# Fitting a minibinder to a pentapeptide repeat surface

The surface covered by this binder is a row of short strands and their adjoining loops on a pentapeptide repeat-containing protein from Bacillota. Exposed tyrosines and small uncharged side chains form its middle, and mostly acidic residues line its edge. The binder is a helical miniprotein of 65 residues.

Target sequence: MINMKKFEQKELDLLIRNHNLYMDSVNKNDVEGKRLILDEVDFSDNDLSQLNFVDVYITDSIFNNAVFENANFGGAKLYGCEFNNITFKNVNLGKAELDSSKIVNSIFINCTLIKVGSNEAFFEDLCFQNCRLDDVFSNSMIKNILFEECDFKGVEFWQCIISNLKFKNSKFKVTDIIKNINRGTLEQPLIINGDDAIRFFKEKSELV

Starting binder: MEPKYRPYEAVLMAKAGLAERGLRIEDVPDLFDSFFKQVKGLDVDSPEFEDLLNQFLEDVEEEQQ

The two are predicted to dock like this:
Amino acid sequence: MINMKKFEQKELDLLIRNHNLYMDSVNKNDVEGKRLILDEVDFSDNDLSQLNFVDVYITDSIFNNAVFENANFGGAKLYGCEFNNITFKNVNLGKAELDSSKIVNSIFINCTLIKVGSNEAFFEDLCFQNCRLDDVFSNSMIKNILFEECDFKGVEFWQCIISNLKFKNSKFKVTDIIKNINRGTLEQPLIINGDDAIRFFKEKSELV
Amino acid sequence: MEPKYRPYEAVLMAKAGLAERGLRIEDVPDLFDSFFKQVKGLDVDSPEFEDLLNQFLEDVEEEQQ
């Protein structure tokens, strides 16, 4: 067990209010509030429902059993974080950076993921339903994921280690999506390209 | 072969320097925010990154006085 900071909710509410003020004023002549910058925090007992997640910096932190509905994670810097048993519903994750984060046992419903940073991240036991994905997974570990009714706009799984992927009612051309795959480890990559990558992807994936 | 952007490594290096000084990121949020913006995209093994990290830690020490 990591001995991490936990906020009393009233203390966290003040920090959240300051971040919201900053985001509402950052492009104006009179900037108010202060960007949320937190490290080594366990948010498991906190209510984050009032937080605007745009441009937050939250590192080495834990999110357990949370539901984010209609949230905006645009540009959020979420490095080294752990998300366990999370529901993301109607969430914008455009340009969010999840490098070195672990997302497990979670579901994404009606989410938009465009140009997400994911280097050295770990994605396991996930379900994406009705999501739009464009340049999301790169240099990361992807295991046991179901993509149901998802729209893929371009290259995915760039230099990723993949296993047990399932695509249900998700239309795309494999040749548009897959350019390379990592058959090694993140520490000692073995990148395969072109037809070899496509063949390996098909071996590790179920398309229904 | 190209060095990849490693933002988490930059965070860890800043945290290590702060810890040597008895500090955490939450003790110097404005200086950290400025540092992190400056090092974006830099190879953490580069002399440019090292210079910026050292400047950050010097600024932190000055602010504590």

At the start, the binder's first helix lays Pro7, Tyr8 and Val11 across the region around target Thr59 and Tyr79, while its Lys15 pairs with target Asp39, Glu40 and Asp60. From the second helix, Phe32 rests on target Tyr57, and Phe36 on both Tyr57 and Tyr79.

All structures and effects on binding described here are computed predictions, not measurements. Each round makes one or more swaps in the incumbent, the best design so far, and compares the result with it.

## The N-terminal loop

Round 1 swaps binder Met1 to Arg. The methionine has no lasting contact with the target. The result is a predicted gain, and Arg1 enters the incumbent. The arginine forms a salt bridge with target Asp135 and lies against Trp158, while the backbone of binder Tyr5 picks up a hydrogen bond to target Asn119. A long cationic side chain suits an acid near an aromatic ring, and it may help tether a loose chain end.

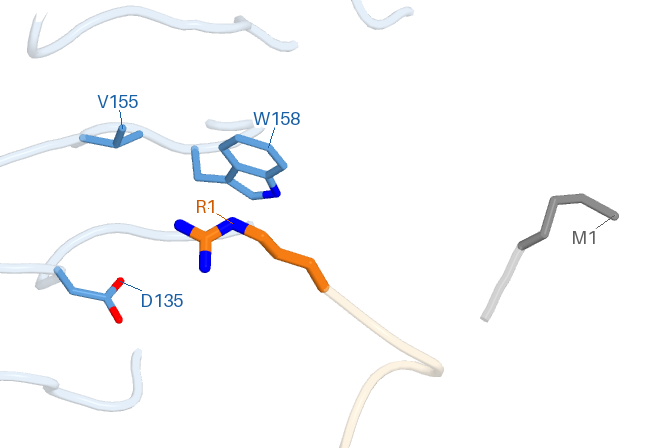
Met1 to Arg near target Asp135, Val155 and Trp158, with the old binder laid onto the new pose, the old side chain in gray, the new one in orange and target residues in blue. Throughout, dashed lines are the polar contacts of just the one model drawn; the discussion ignores those that don't recur across predictions.

Round 2 changes binder Arg6, which also lacks a steady partner, to Asn. Predicted binding is essentially unchanged, so the incumbent stays. Asn6 hydrogen-bonds to target Ser100 and Glu120, but binder Glu9 now sits near that same glutamate. Repulsion between the acids may cancel the benefit, or the new bonds may be worth little more than bonds to water.

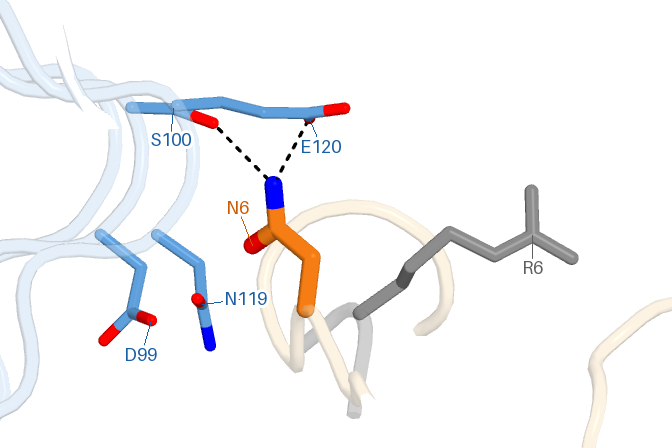
Arg6 to Asn, with target Asp99, Ser100, Asn119 and Glu120.

## The first helix over the central strands

Round 3 swaps binder Val11 to Arg. The valine nestles against target Thr59 and Tyr79. A large predicted loss follows, and the swap is dropped. The variant cannot be placed reliably on the target, so there are no new contacts to read. A long, charged side chain probably fits poorly where a compact nonpolar one lets the helix lie close.

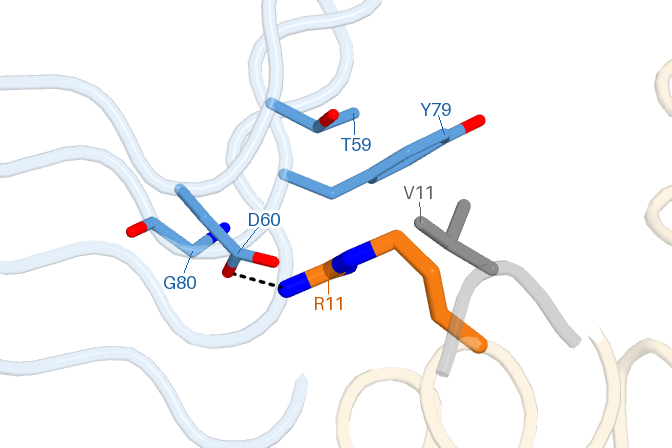
Val11 to Arg, with target Thr59, Asp60, Tyr79 and Gly80.

In round 4, the swap is binder Pro7 to Lys, replacing a ring that rests on target Tyr79 and Asp99. This variant is predicted to bind more weakly, and proline stays. Lys7 still touches Tyr79 and forms a salt bridge with target Glu97, but it leaves Asp99. The binder also loses the Tyr5 backbone bond to target Asn119 and the packing of Val11 against target Thr59. The new charge pair apparently fails to repay the disturbance on either side.

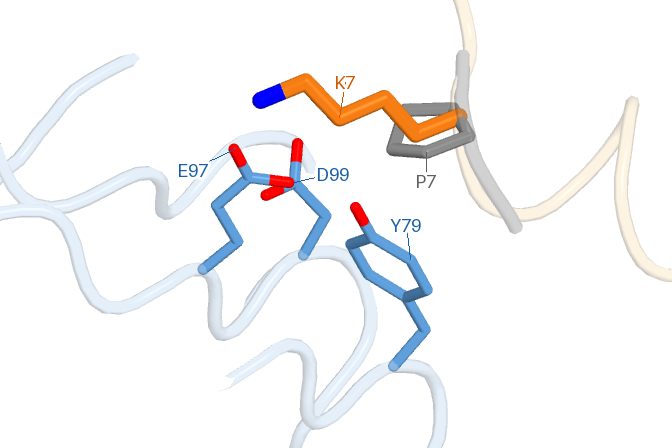
Pro7 to Lys, with target Tyr79, Glu97 and Asp99.

Round 5 changes binder Val11 to Gln, again at the contact with target Thr59 and Tyr79. The predicted loss is large, and valine is retained. Gln11 hydrogen-bonds to target Asp39, Tyr57 and Thr59 and presses against the latter two, but no longer against Tyr79. Burying an amide means stripping away its water, a cost that new hydrogen bonds need not recover. Together with the arginine result, this suggests that the site prefers a small hydrophobic group.

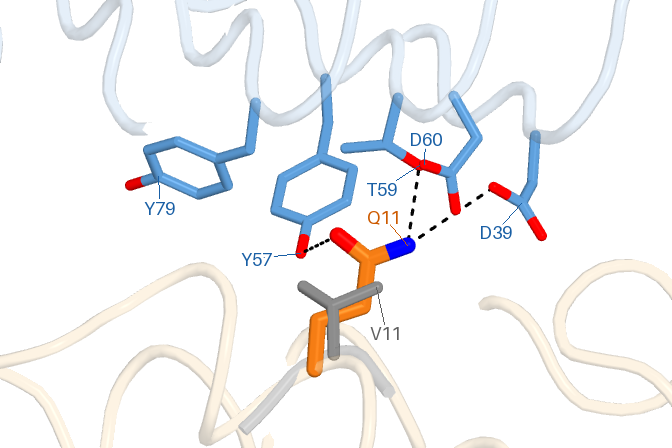
Val11 to Gln, with target Asp39, Tyr57, Thr59, Asp60 and Tyr79.

## The connecting loop and the third helix

Round 6 swaps binder Ile25 to Leu in the loop after the first helix, where isoleucine touches target Asp39. The variant is predicted to bind more tightly and becomes the incumbent. Leu25 reaches target Ile37 as well as Asp39. Nearby, binder Pro29 settles onto Ile37, and binder Asp33 onto target Arg35. Moving the side chain's branch point outward seems to improve the local fit enough to outweigh a new approach of binder Glu26 to the like-charged Asp39.

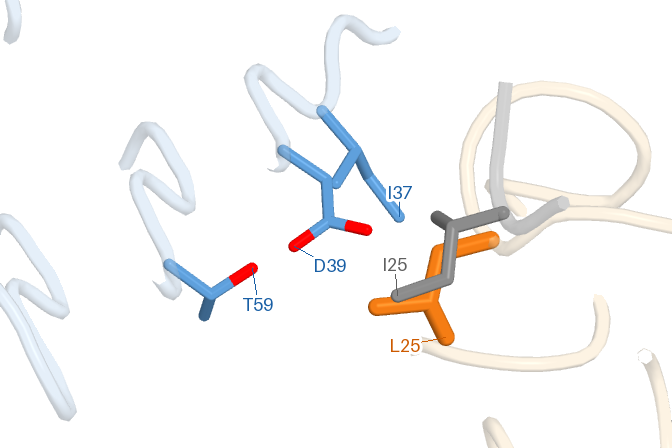
Ile25 to Leu, with target Ile37, Asp39 and Thr59.

Round 7 shortens binder Glu61 to Asp, at a third-helix position with no regular target contact. The prediction holds level, and the swap is not kept. Asp61 likewise finds no partner, as expected for a site away from the interface. Binder Leu25 loses its contact with target Asp39, for no evident reason.

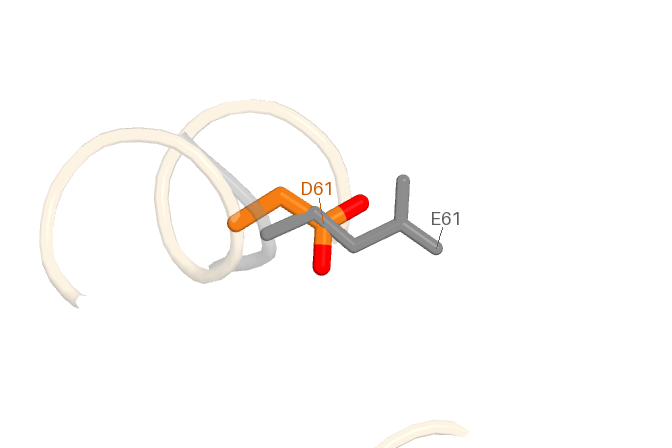
Glu61 to Asp, with no target residue near enough to draw.

## The rim of the interface

Round 8 combines four binder swaps: Tyr5 to Trp, Asp33 to Val, Lys40 to Arg and Glu50 to Gln. The Tyr5 side chain only grazes target Tyr79 and Asn119. Asp33 lies against target Arg35 and Tyr57, with a salt bridge to the first and a hydrogen bond to the second. Lys40 and Glu50 have no steady partners. Together the swaps yield a predicted gain, and all four are carried forward.

Trp5 bonds through its backbone to target Asn119, and Val33 keeps the packing against Arg35 and Tyr57 without the polar links. Arg40 pairs with target Glu97, though it also nears the positive Lys77, and Gln50 stays out of contact. Nonpolar packing at position 33 or the new salt bridge could be responsible, but no single swap can be credited.

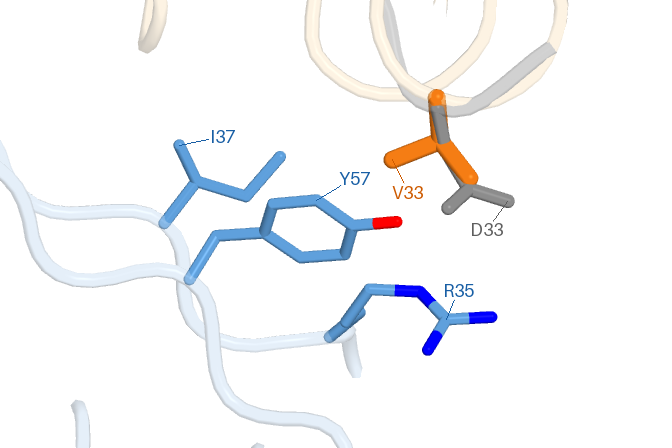
Asp33 to Val, with target Arg35, Ile37 and Tyr57.

Round 9 swaps binder Trp5 to Gln. The tryptophan's only steady contact is its backbone hydrogen bond to target Asn119. The outcome is a predicted loss, so Trp5 remains. Gln5 makes the same bond, and binder Arg40 moves away from target Lys77, which should if anything help. The contacts do not explain this result, although an aromatic ring may help shape the loop.

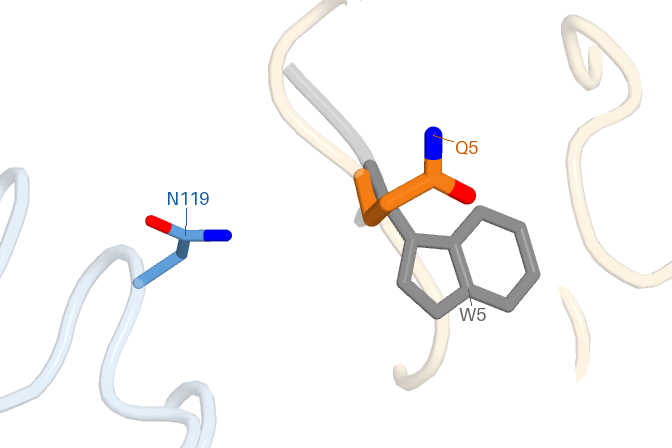
Trp5 to Gln, with target Asn119.

## The tyrosine patch and its charged borders

Round 10 changes binder Pro7 to Ser, Lys15 to Leu, Phe32 to Trp and Phe36 to Tyr. On the target, the proline touches Tyr79 and Asp99, and the lysine pairs with Asp39, Glu40 and Asp60. Phe32 covers target Ile37 and Tyr57, and Phe36 covers Tyr57 and Tyr79. The combination is predicted to bind far more weakly and is discarded. No dependable bound arrangement emerges. Taking a positive charge away from a cluster of acids is a plausible cause, but the lost proline and enlarged aromatic groups could also contribute.

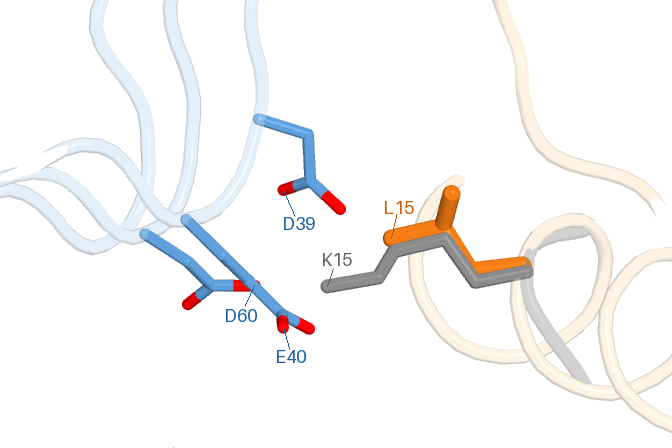
Lys15 to Leu near target Asp39, Glu40 and Asp60, with the variant laid onto the earlier design's pose.

Round 11 swaps binder Trp5 to Tyr, Glu9 to Lys, Phe36 to Met and Arg40 to Lys. Beforehand, Trp5 bonds to target Asn119, Glu9 has no steady contact, Phe36 spans target Tyr57 and Tyr79, and Arg40 pairs with target Glu97 near Lys77. There is no clear predicted change, and the incumbent stands.

Tyr5 and Lys40 preserve the backbone bond and the salt bridge, Lys9 finds no partner, and Met36 reaches only Tyr57. Binder Arg6 takes over a salt bridge to target Glu120 from binder Lys4, which also leaves target Asn139. These positions appear to tolerate such replacements, though opposing effects may be hidden within the set.

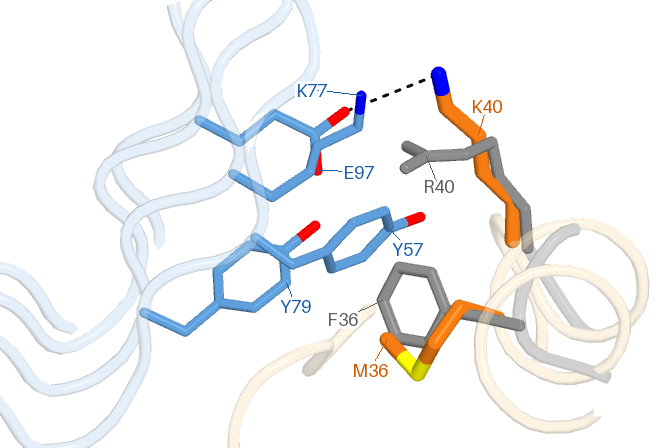
Phe36 to Met and Arg40 to Lys, with target Tyr57, Lys77, Tyr79 and Glu97.

Round 12 reverses a charge, changing binder Lys37 to Asp. The lysine sits near target Arg35, which is also positive. Predicted binding stays about the same, and lysine is kept. Asp37 merely brushes target Tyr57 and forms no salt bridge with Arg35. The original repulsion is probably weak, perhaps because water screens it.

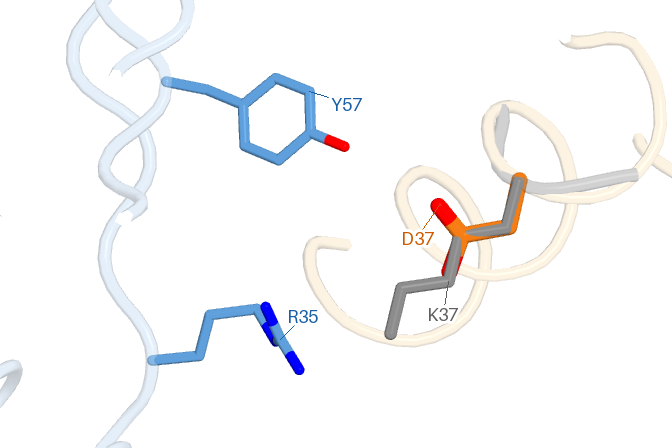
Lys37 to Asp, with target Arg35 and Tyr57.

## Around the start of the first helix

Round 13 repeats binder Pro7 to Lys, now in an incumbent carrying Leu25 and the round 8 swaps. The proline still sits on target Tyr79 and Asp99. This time the predicted loss is large, and the swap is again rejected. Lys7 touches Tyr79 and pairs with target Glu97, while binder Lys4 leaves target Asn139 and binder Trp5 loses its bond to target Asn119.

Binder Arg1, whose early contacts have lapsed in the incumbent, regains target Asp135 and Trp158 and touches Ser138, and binder Arg40 draws away from target Lys77. Neither change rescues the variant. The Asn119 bond disappears in both lysine variants, suggesting that proline helps position the preceding loop.

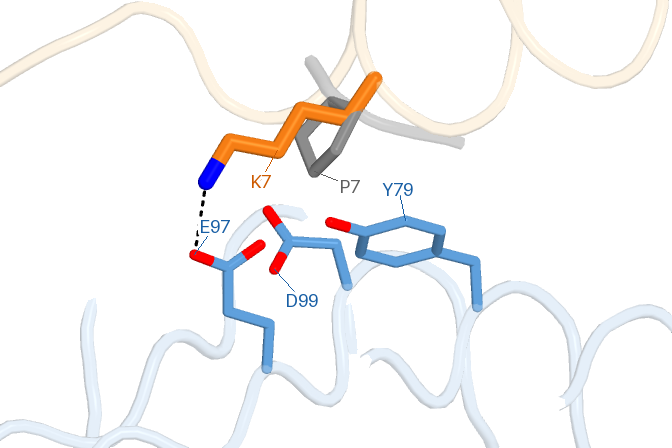
Pro7 to Lys in the later incumbent, with target Tyr79, Glu97 and Asp99.

Round 14 changes binder Lys4 to Arg, Tyr8 to Lys, Lys15 to Asn and Pro29 to Glu. Lys4 pairs with target Glu120 and touches Asn139. Tyr8 hydrogen-bonds to target Asp60 and fits against Tyr79, Gly80 and Ser100. Lys15 engages the target's acidic cluster, and Pro29 rests on target Ile37. The set brings a large predicted loss and is not adopted. With no trustworthy placement of the binder, the cause is uncertain, but removing both the well-packed tyrosine and the charge of Lys15 is likely to be costly.

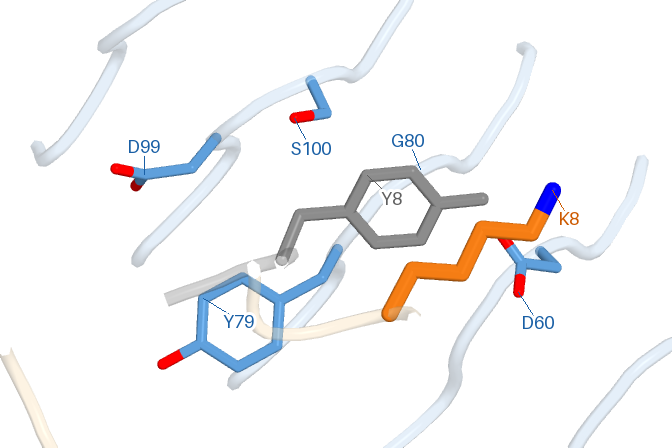
Tyr8 to Lys, with target Asp60, Tyr79, Gly80, Asp99 and Ser100.

Round 15 swaps binder Pro7 to Leu, at the same contact with target Tyr79 and Asp99. The variant is predicted to bind much more weakly, leaving the incumbent in place. Its position on the target is too uncertain to interpret. Since both a charged and a hydrophobic replacement fare poorly, proline's compact shape and constrained backbone probably matter more than its nonpolar character alone.

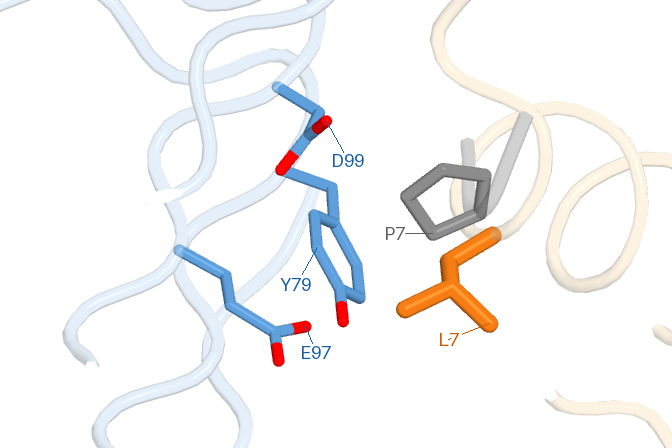
Pro7 to Leu near target Tyr79, Glu97 and Asp99, with the variant laid onto the earlier design's pose.

## The whole interface

The best design is the incumbent established in round 8, which is predicted to bind far more tightly than the starting binder and has a confidently modelled interface. It carries Met1 to Arg, Tyr5 to Trp, Ile25 to Leu, Asp33 to Val, Lys40 to Arg and Glu50 to Gln.

Final binder: REPKWRPYEAVLMAKAGLAERGLRLEDVPDLFVSFFKQVRGLDVDSPEFQDLLNQFLEDVEEEQQ

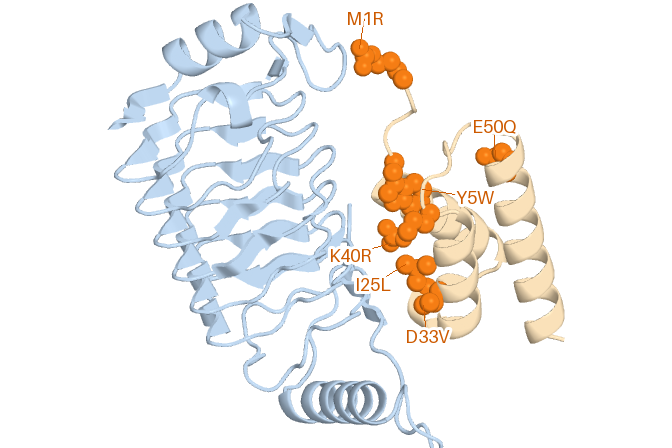
The final complex, with the target in pale blue, the binder in pale orange and side chains that differ from the start as orange spheres.

The predictions favor a binder that covers target Ile37, Tyr57, Thr59 and Tyr79 with closely fitting nonpolar groups. Single swaps give the clearest support for proline at binder position 7, compact valine at 11 and leucine at 25. Binder Pro29, Phe32, Val33 and Phe36 extend this layer, with methionine tolerated at 36 in one combination.

Along the acidic edge, the favored design places binder Tyr8 against target Asp60 and binder Lys15 among target Asp39, Glu40 and Asp60, although both are tested only in groups of swaps. Positive side chains at binder positions 4 and 40 meet target Glu120 and Glu97. An aromatic residue appears preferable at position 5, whose backbone bonds to target Asn119. Arginine at position 1 gives a predicted gain, but its contacts do not persist in the final model.

The predictions argue against long or polar side chains at binder position 11, against replacing Pro7, and against sets of swaps that remove Lys15 along with other central contacts. An added hydrogen bond or salt bridge is not expected to help on this surface when it comes at the expense of close packing.